Scientist: The target is a Double Cache domain-containing protein from a Desulfobacteraceae bacterium.

Target sequence: MFVYNCNKEVMAAHINSKLVGMKLSEFIDKTGRYLSYDLCVEALKPKGGWAEYWWSKAGGTTPERKISYILKVQGQPYEVSAGIYNPSMTLKQLNDMLK

Starting antibody Fv, numbered sequentially along each chain (H: heavy, L: light): VH: DVQLQESGPSLVKPSQTLSLTCSVTGDSITRRTWSWIRKFPGNRLEYMGYVTFSGNTYYNPSLKSRISITRDTSKNQYYLDLNSVTTEDTATYYCANGPLDYWGQGTLVTVSA VL: DIVLTQSPATLSVTPGNSVSLSCRASQSISHRLHWYQQKSHESPRLLIKAYLPDISGIPSRFSGSGSGTDFTLSINSVETEDFGMYFCQQLYNAPRTFGGGTKLEIK

A model of the two together, with the target as the first chain:
Amino acid sequence: MFVYNCNKEVMAAHINSKLVGMKLSEFIDKTGRYLSYDLCVEALKPKGGWAEYWWSKAGGTTPERKISYILKVQGQPYEVSAGIYNPSMTLKQLNDMLK
Amino acid sequence: DVQLQESGPSLVKPSQTLSLTCSVTGDSITRRTWSWIRKFPGNRLEYMGYVTFSGNTYYNPSLKSRISITRDTSKNQYYLDLNSVTTEDTATYYCANGPLDYWGQGTLVTVSA
Amino acid sequence: DIVLTQSPATLSVTPGNSVSLSCRASQSISHRLHWYQQKSHESPRLLIKAYLPDISGIPSRFSGSGSGTDFTLSINSVETEDFGMYFCQQLYNAPRTFGGGTKLEIK
């Protein structure tokens, strides 16, 4: 679980305290995507949205497929996200459930 | 303010390993993703790869297993090793951060017999 | 690999006039395109980030537009300091590829 400030382009909160204050543009996955830009776009949707990216688990070195949901906090300049490692659920399936 | 400076040989013989160093000042290397880019004669740019703030790497498939990007956090430096070079690897090599908003000045490396 | 085709290869302009530079992708890349400027004997400089254009020190006369496959860099009222090479780069899929560039030169 982590918190962005998409307007300031920073990681506002994360269990790994070393990431707090880092620019979101520094988060690039193995496919070359700026994963935080995808999440910030999904956070603009009224019900939030899901994005996929490749990331290493804590203590691991091999990137695995992670899917994360992000939602804007009403009345605050923050977005909250949580994700799971999942190889099979499609973004279409996940985002269709938000309709 | 982040500054990057490339260093290494300007001439490398074919079949050898090209090794370059990027020295970073103004921020800790563990706070950013760091990249290598090269510009061939004729103005073609190629994104070679990167190392993330956590030490994970990405390499352009066109370089296959010839490329290695590593870092030394105690020296605030990161490195490019390109194995088995040919004259086609002659280019200006740049270090940069992940989003490419900070670039080094570039260093010309010529591969010649 | 995603191919980016920039046009024209060379664009001659009188300072004070406005220009548009084209970048076309071989497949949809959504909005994930950056623009760079490289003046003679300098390193490239990031001008435009996709979606999150928050680049301090970039004059407001530069703007990016487009999505999908067709992207444009616009320079309103070109200044003498703007002459040089302009490159687009896609960040949609690996490998990140660059366009072949457009040279902006004085007419």
């Amino acid at each position: 679980m982590f918190v962005y400030n998409c307007n300031k382009e920073v990681m506002a909160a994360h269990i790994n305290s070393k990431l707090v204050g880092m620019k979101l543009s520094e988060f690039i996955d193995k496919t070359g995507r700026y994963l935080s830009y995808d999440l910030c776009v999904e956070a603009l949707k009224p019900k939030g949205g899901w994005a996929e990216y490749w990331w290493s688990k804590a203590g691991g070195t091999t990137p695995e497929r992670k899917i994360s949901y992000i939602l804007k906090v009403q009345g605050q300049p923050y977005e909250v996200s949580a994700g799971i490692y999942n190889p099979s659920m499609t973004l279409k399936q996940l985002n269709d459930m938000l309709k | 303010d982040v500054q990057l400076q490339e260093s290494g040989p300007s001439l490398v013989k074919p079949s050898q390993t090209l090794s370059l160093t990027c020295s970073v000042t103004g921020d800790s290397i563990t706070r950013r993703t760091w990249s290598w880019i090269r510009k061939f004669p004729g103005n073609r740019l190629e994104y070679m790869g990167y190392v993330t703030f956590s030490g994970n790497t990405y390499y352009n498939p066109s370089l296959k297993s010839r490329i290695s990007i590593t870092r030394d956090t105690s020296k605030n430096q990161y490195y490019l090793d390109l194995n088995s070079v040919t004259t086609e690897d002659t280019a200006t090599y740049y270090c940069a951060n992940g989003p490419l908003d900070y670039w080094g000045q570039g260093t010309l490396v010529t591969v010649s017999a | 690999d995603i191919v980016l085709t920039q046009s024209p290869a060379t664009l001659s302009v009188t300072p004070g006039n406005s220009v548009s530079l084209s970048c076309r992708a071989s497949q949809s890349i959504s909005h994930r395109l950056h623009w760079y400027q490289q003046k003679s004997h300098e390193s490239p400089r990031l001008l435009i980030k996709a979606y999150l254009p928050d680049i301090s020190g970039i004059p407001s006369r530069f703007s990016g537009s487009g999505s999908g496959t067709d992207f444009t860099l616009s320079i309103n009222s070109v200044e003498t300091e703007d002459f040089g090479m302009y490159f687009c780069q896609q960040l949609y899929n690996a490998p990140r590829t660059f366009g072949g560039g457009t040279k902006l030169e004085i007419k």

Colleague: All structures and outcomes here are computed, and none has been checked by experiment.

Scientist: What happens with L:N93A+L:A94S+L:R96I?

Colleague: Predicted affinity decreases sharply. In the starting CDR-L3, L:Asn93 grazes target Thr31 and Arg33, L:Ala94 shares a backbone hydrogen bond with target Thr31, and L:Arg96 bonds to the backbone of target Gly32. Isoleucine's side chain cannot make that last bond, but this candidate has no reliable pose, and the mutations cannot be separated.

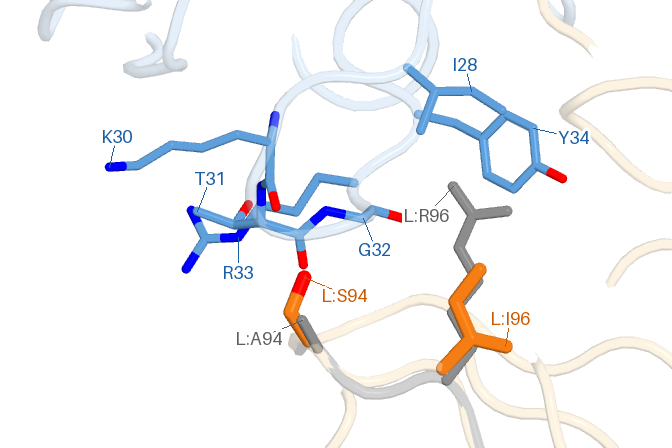
L:R96I and L:A94S overlaid on the earlier pose near target Thr31, Gly32 and Tyr34, with old side chains gray, new ones orange and target residues blue. Dashes in these pictures mark polar contacts in a single prediction; a bond that most other predictions lack is treated as absent in the text.

Scientist: And L:R96K alone?

Colleague: Predicted binding is essentially unchanged. Lysine still touches target Gly32 and hydrogen-bonds to target Tyr34 instead, so another long, positive donor seems acceptable. The starting sequence remains the working design.

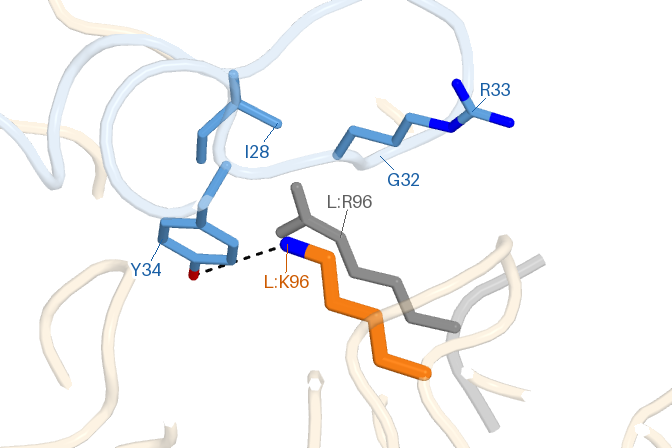
L:R96K beside target Gly32 and Tyr34.

Scientist: How about H:R32Y+H:N97R?

Colleague: That pair is predicted to be very harmful. H:Arg32 in CDR-H1 forms a salt bridge with target Glu26, which H:Asn97 in CDR-H3 only brushes. Losing the bridge or crowding the site could be responsible, but no dependable pose emerges to tell us.

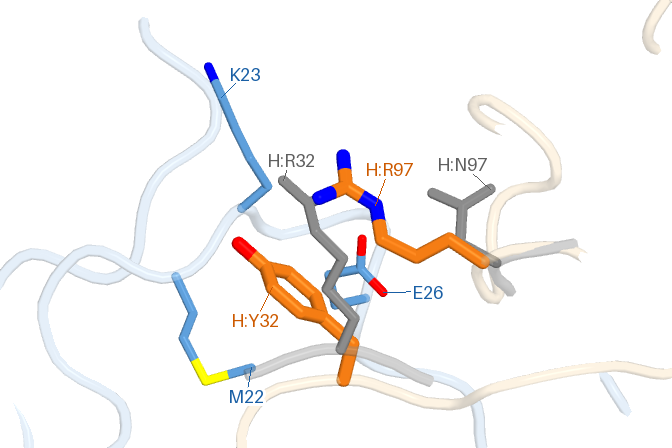
H:R32Y and H:N97R overlaid on the earlier pose near target Lys23 and Glu26.

Scientist: What does H:D101E+L:H31Y do?

Colleague: This candidate is predicted to bind more tightly and becomes the working design. Neither original residue has a lasting target contact. Now L:Tyr31 in CDR-L1 rests against Val41 on a target helix, and L:Arg32 fits closer to target Asp38. H:Glu101 approaches the like-charged target Glu9, so tyrosine's hydrophobic contact is the likelier benefit, though neither mutation is tried alone.

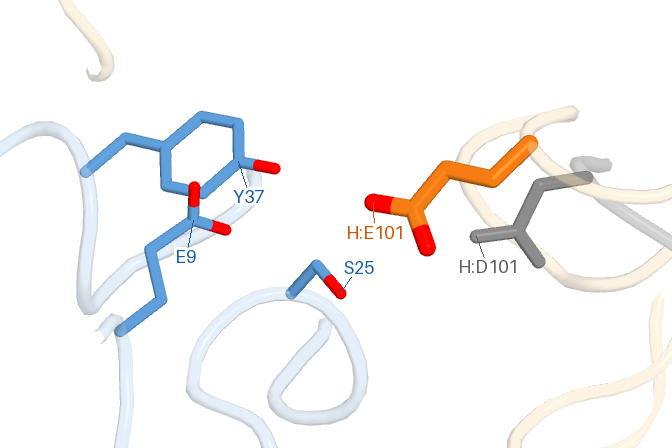
H:D101E near target Glu9, Ser25 and Tyr37.

Scientist: What about H:R32G+L:R32Y?

Colleague: Predicted binding is reduced. The arginines' salt bridges to target Glu26 and Asp38 disappear. L:Tyr32 does nestle against target Tyr37, Asp38 and Val41 and makes hydrogen bonds there, but the pose shifts, and CDR-H1 loses contact with target Lys18, Met22 and Ile28. The local gains apparently fail to cover the losses.

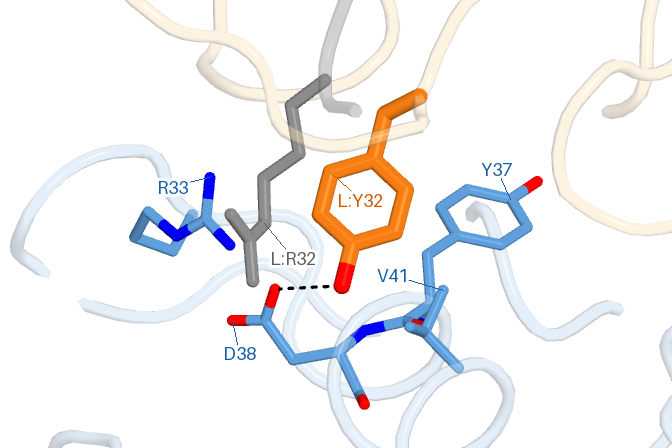
L:R32Y among target Tyr37, Asp38 and Val41.

Scientist: And H:P99A, in CDR-H3?

Colleague: It is predicted to be harmless, without improving on the working design. Proline touches target Ser25 and Tyr34. Alanine gives up Ser25 but keeps Tyr34 and adds a backbone hydrogen bond to it, plausibly an even trade.

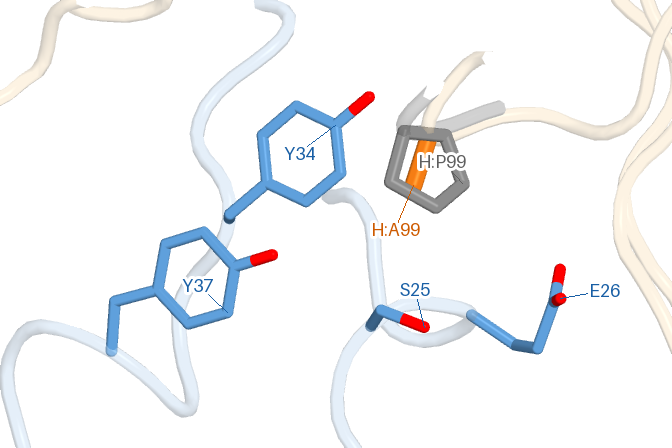
H:P99A near target Ser25 and Tyr34.

Scientist: How does L:Y92S fare?

Colleague: Predicted affinity increases, and the working design takes it up. Both residues bond to target Arg33 through their backbone, so the change may act through neighbors: L:Tyr31 gains a hydrogen bond to target Asp38, while L:Arg32 moves against target Arg33 despite their like charges.

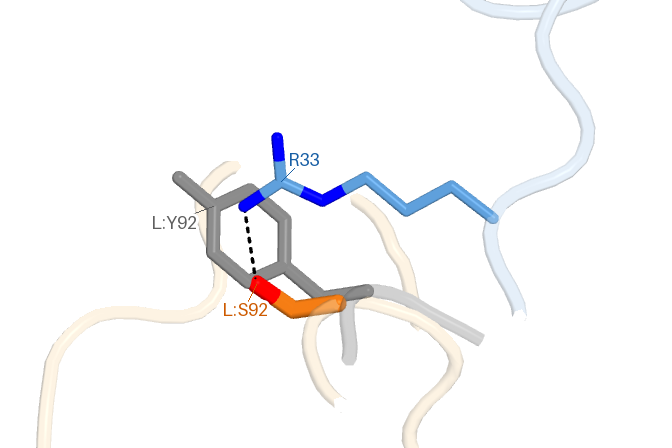
L:Y92S beside target Arg33.

Scientist: What if L:R32Y now comes by itself?

Colleague: It is predicted to bind far more weakly, and the model cannot place it with confidence. Tyrosine lacks the charge for the salt bridge to target Asp38, which suggests that the bridge matters.

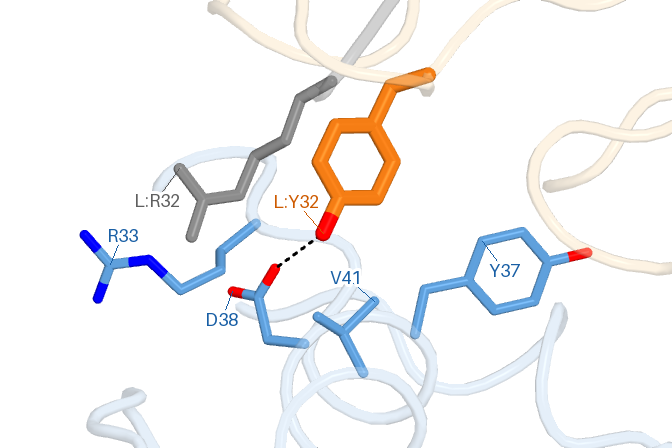
L:R32Y near target Arg33 and Asp38.

Scientist: And H:T33S, in CDR-H1?

Colleague: Predicted binding stays about the same, so threonine remains. Serine preserves the hydrogen bonds with target Glu26 but loses contact with target Ile28, suggesting that threonine's methyl group is dispensable.

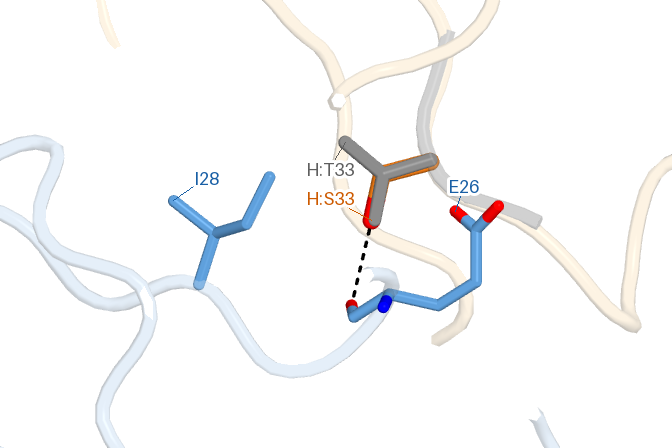
H:T33S beside target Glu26 and Ile28.

Scientist: What does the charge reversal L:R32E do?

Colleague: Predicted affinity decreases steeply, with no trustworthy pose. Glutamate might suit target Arg33, but it would also face target Asp38, arginine's salt-bridge partner. Pairing with that acid seems more important than avoiding the nearby positive charge.

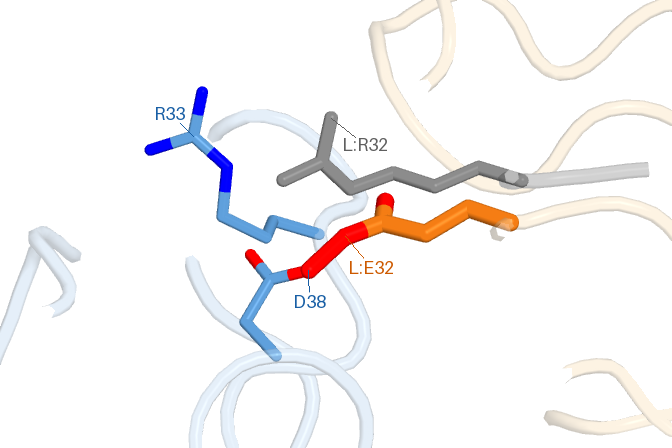
L:R32E near target Arg33 and Asp38.

Scientist: How about H:P99I?

Colleague: This mutation is predicted to be helpful and joins the working design. Isoleucine keeps proline's contacts with target Ser25 and Tyr34 and also reaches target Tyr37. A larger hydrophobic side chain probably fills this aromatic patch better, even though CDR-H2 loses contacts with target Asp29 and Trp55.

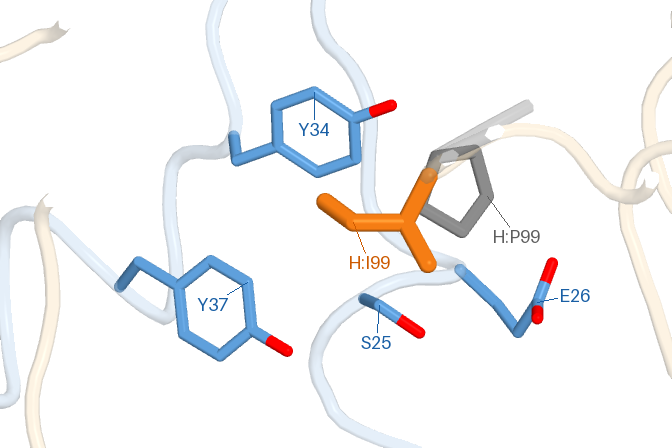
H:P99I among target Ser25, Tyr34 and Tyr37.

Scientist: And H:R32H+L:S92Y?

Colleague: Predicted binding is greatly reduced. Histidine offers target Glu26 a hydrogen bond in place of the salt bridge. L:Ser92 bonds to target Arg33 through both backbone and side chain by this stage, whereas tyrosine makes only glancing contact. Either loss could contribute.

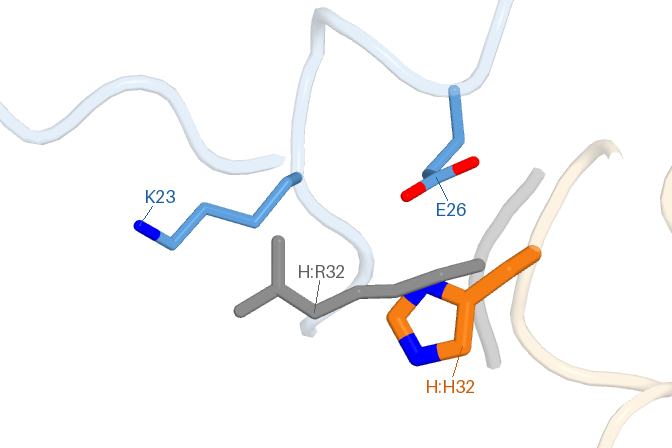
H:R32H near target Lys23 and Glu26.

Scientist: What happens with H:G98V+L:L91A+L:S92Y?

Colleague: Predicted binding is improved, and all three enter the working design. H:Val98 keeps glycine's backbone bond to target Tyr34 and adds hydrophobic contact with target Ile28. L:Ala91 still touches target Tyr34, and its smaller size may help L:Tyr51 settle against that ring. This time L:Tyr92 lies along target Arg33 with its backbone bond intact, so its fit seems to depend on context. The gain belongs to the set, and comes despite H:Arg32 losing its salt bridge.

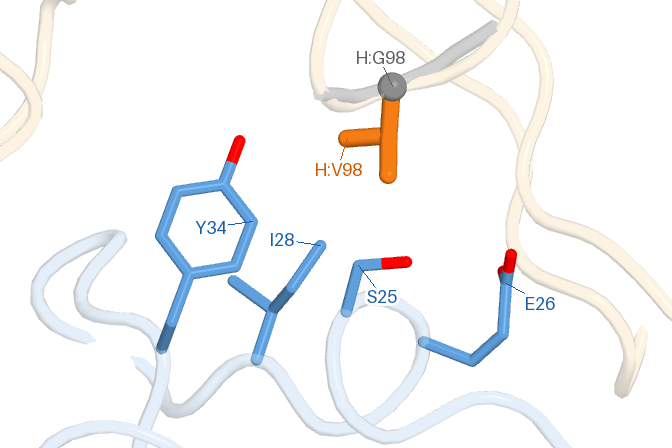
H:G98V near target Ile28 and Tyr34.

Scientist: What about L:Y92Q+L:R96V?

Colleague: Together they are predicted to be strongly harmful. Glutamine keeps the backbone bond to target Arg33 but loses the ring's contact. Valine no longer engages the target, whereas L:Arg96 hydrogen-bonds to target Gly32 and Tyr34. That fits a need for a long donor, though the pair leaves the cause open.

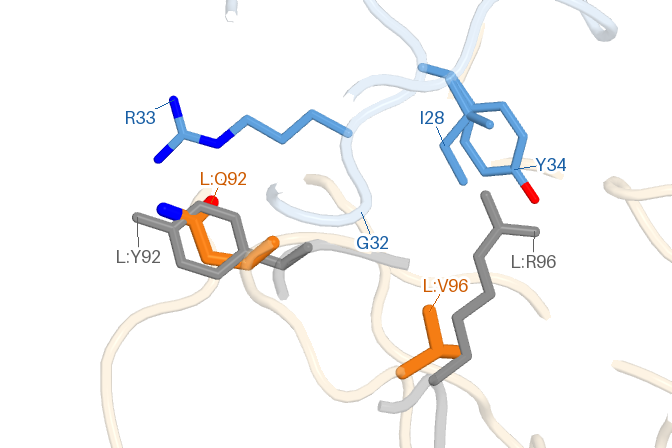
L:Y92Q and L:R96V near target Gly32, Arg33 and Tyr34.

Scientist: And H:I99V?

Colleague: It is predicted to bind more weakly, so isoleucine stays. Both touch target Ser25 and Tyr34, so direct contacts do not explain the drop. The effect may be indirect, since L:Tyr51 lets go of target Asp38 and L:Pro53 leaves target Glu9.

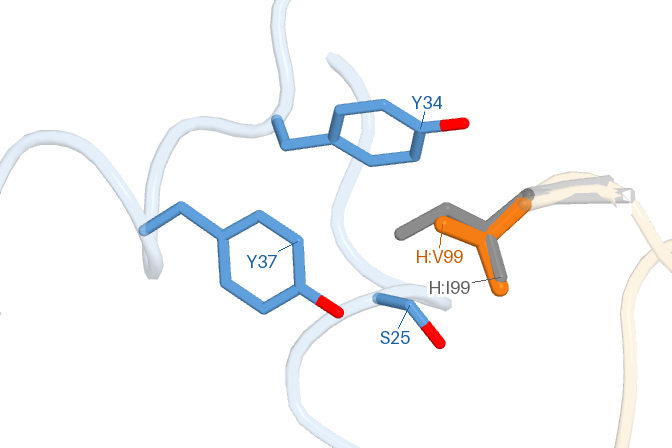
H:I99V near target Ser25, Tyr34 and Tyr37.

Scientist: How does L:A94T fare?

Colleague: Predicted binding is about unchanged, and alanine is kept. The hydrogen bond to target Thr31 runs between backbones and survives, probably leaving the side chain little to contribute.

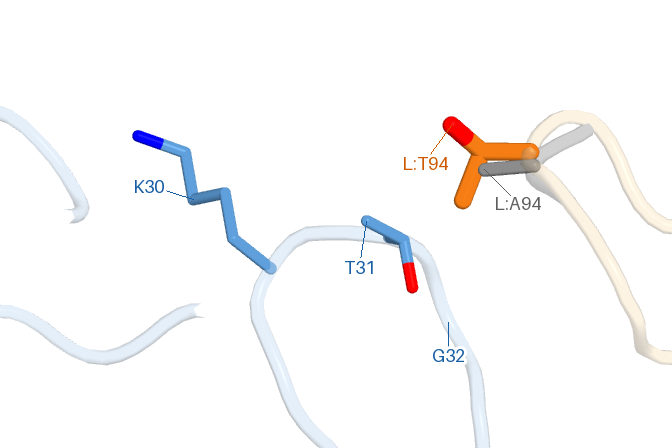
L:A94T beside target Thr31.

Scientist: Which design is best overall?

Colleague: The one carrying H:G98V+H:P99I+H:D101E+L:H31Y+L:L91A, with L:Tyr92 restored. It is predicted to bind much more tightly than the start, with a confidently modelled interface.

Its sequence is: VH: DVQLQESGPSLVKPSQTLSLTCSVTGDSITRRTWSWIRKFPGNRLEYMGYVTFSGNTYYNPSLKSRISITRDTSKNQYYLDLNSVTTEDTATYYCANVILEYWGQGTLVTVSA VL: DIVLTQSPATLSVTPGNSVSLSCRASQSISYRLHWYQQKSHESPRLLIKAYLPDISGIPSRFSGSGSGTDFTLSINSVETEDFGMYFCQQAYNAPRTFGGGTKLEIK

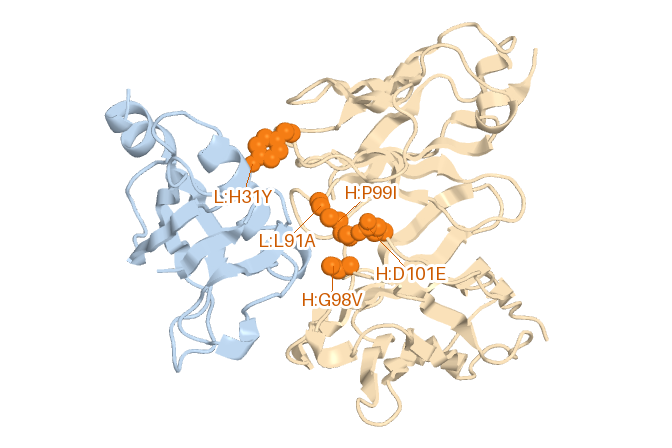
The final complex, target pale blue and binder pale orange, with side chains that differ from the start as orange spheres.

Scientist: So what does this target want from a binder?

Colleague: The predictions favor hydrophobic side chains around target Ile28 and Tyr34, with H:Val98 and H:Ile99 next to a small L:Ala91. Aromatic residues cover the flanks: L:Tyr31 and L:Tyr51 at target Asp38 and Val41, and H:Phe53 at target Leu19, Met22 and Phe27.

They also favor L:Arg32 opposite target Asp38, a long positive donor at L:96 for target Gly32 and Tyr34, and backbone bonds from L:92 and L:94 to target Arg33 and Thr31. H:33 accepts either serine or threonine beside target Glu26.

Avoid tyrosine or glutamate at L:32, and shortening H:Ile99 to valine. Be wary of aliphatic residues at L:96 and of replacing H:Arg32, although those predicted losses all come from combined mutations.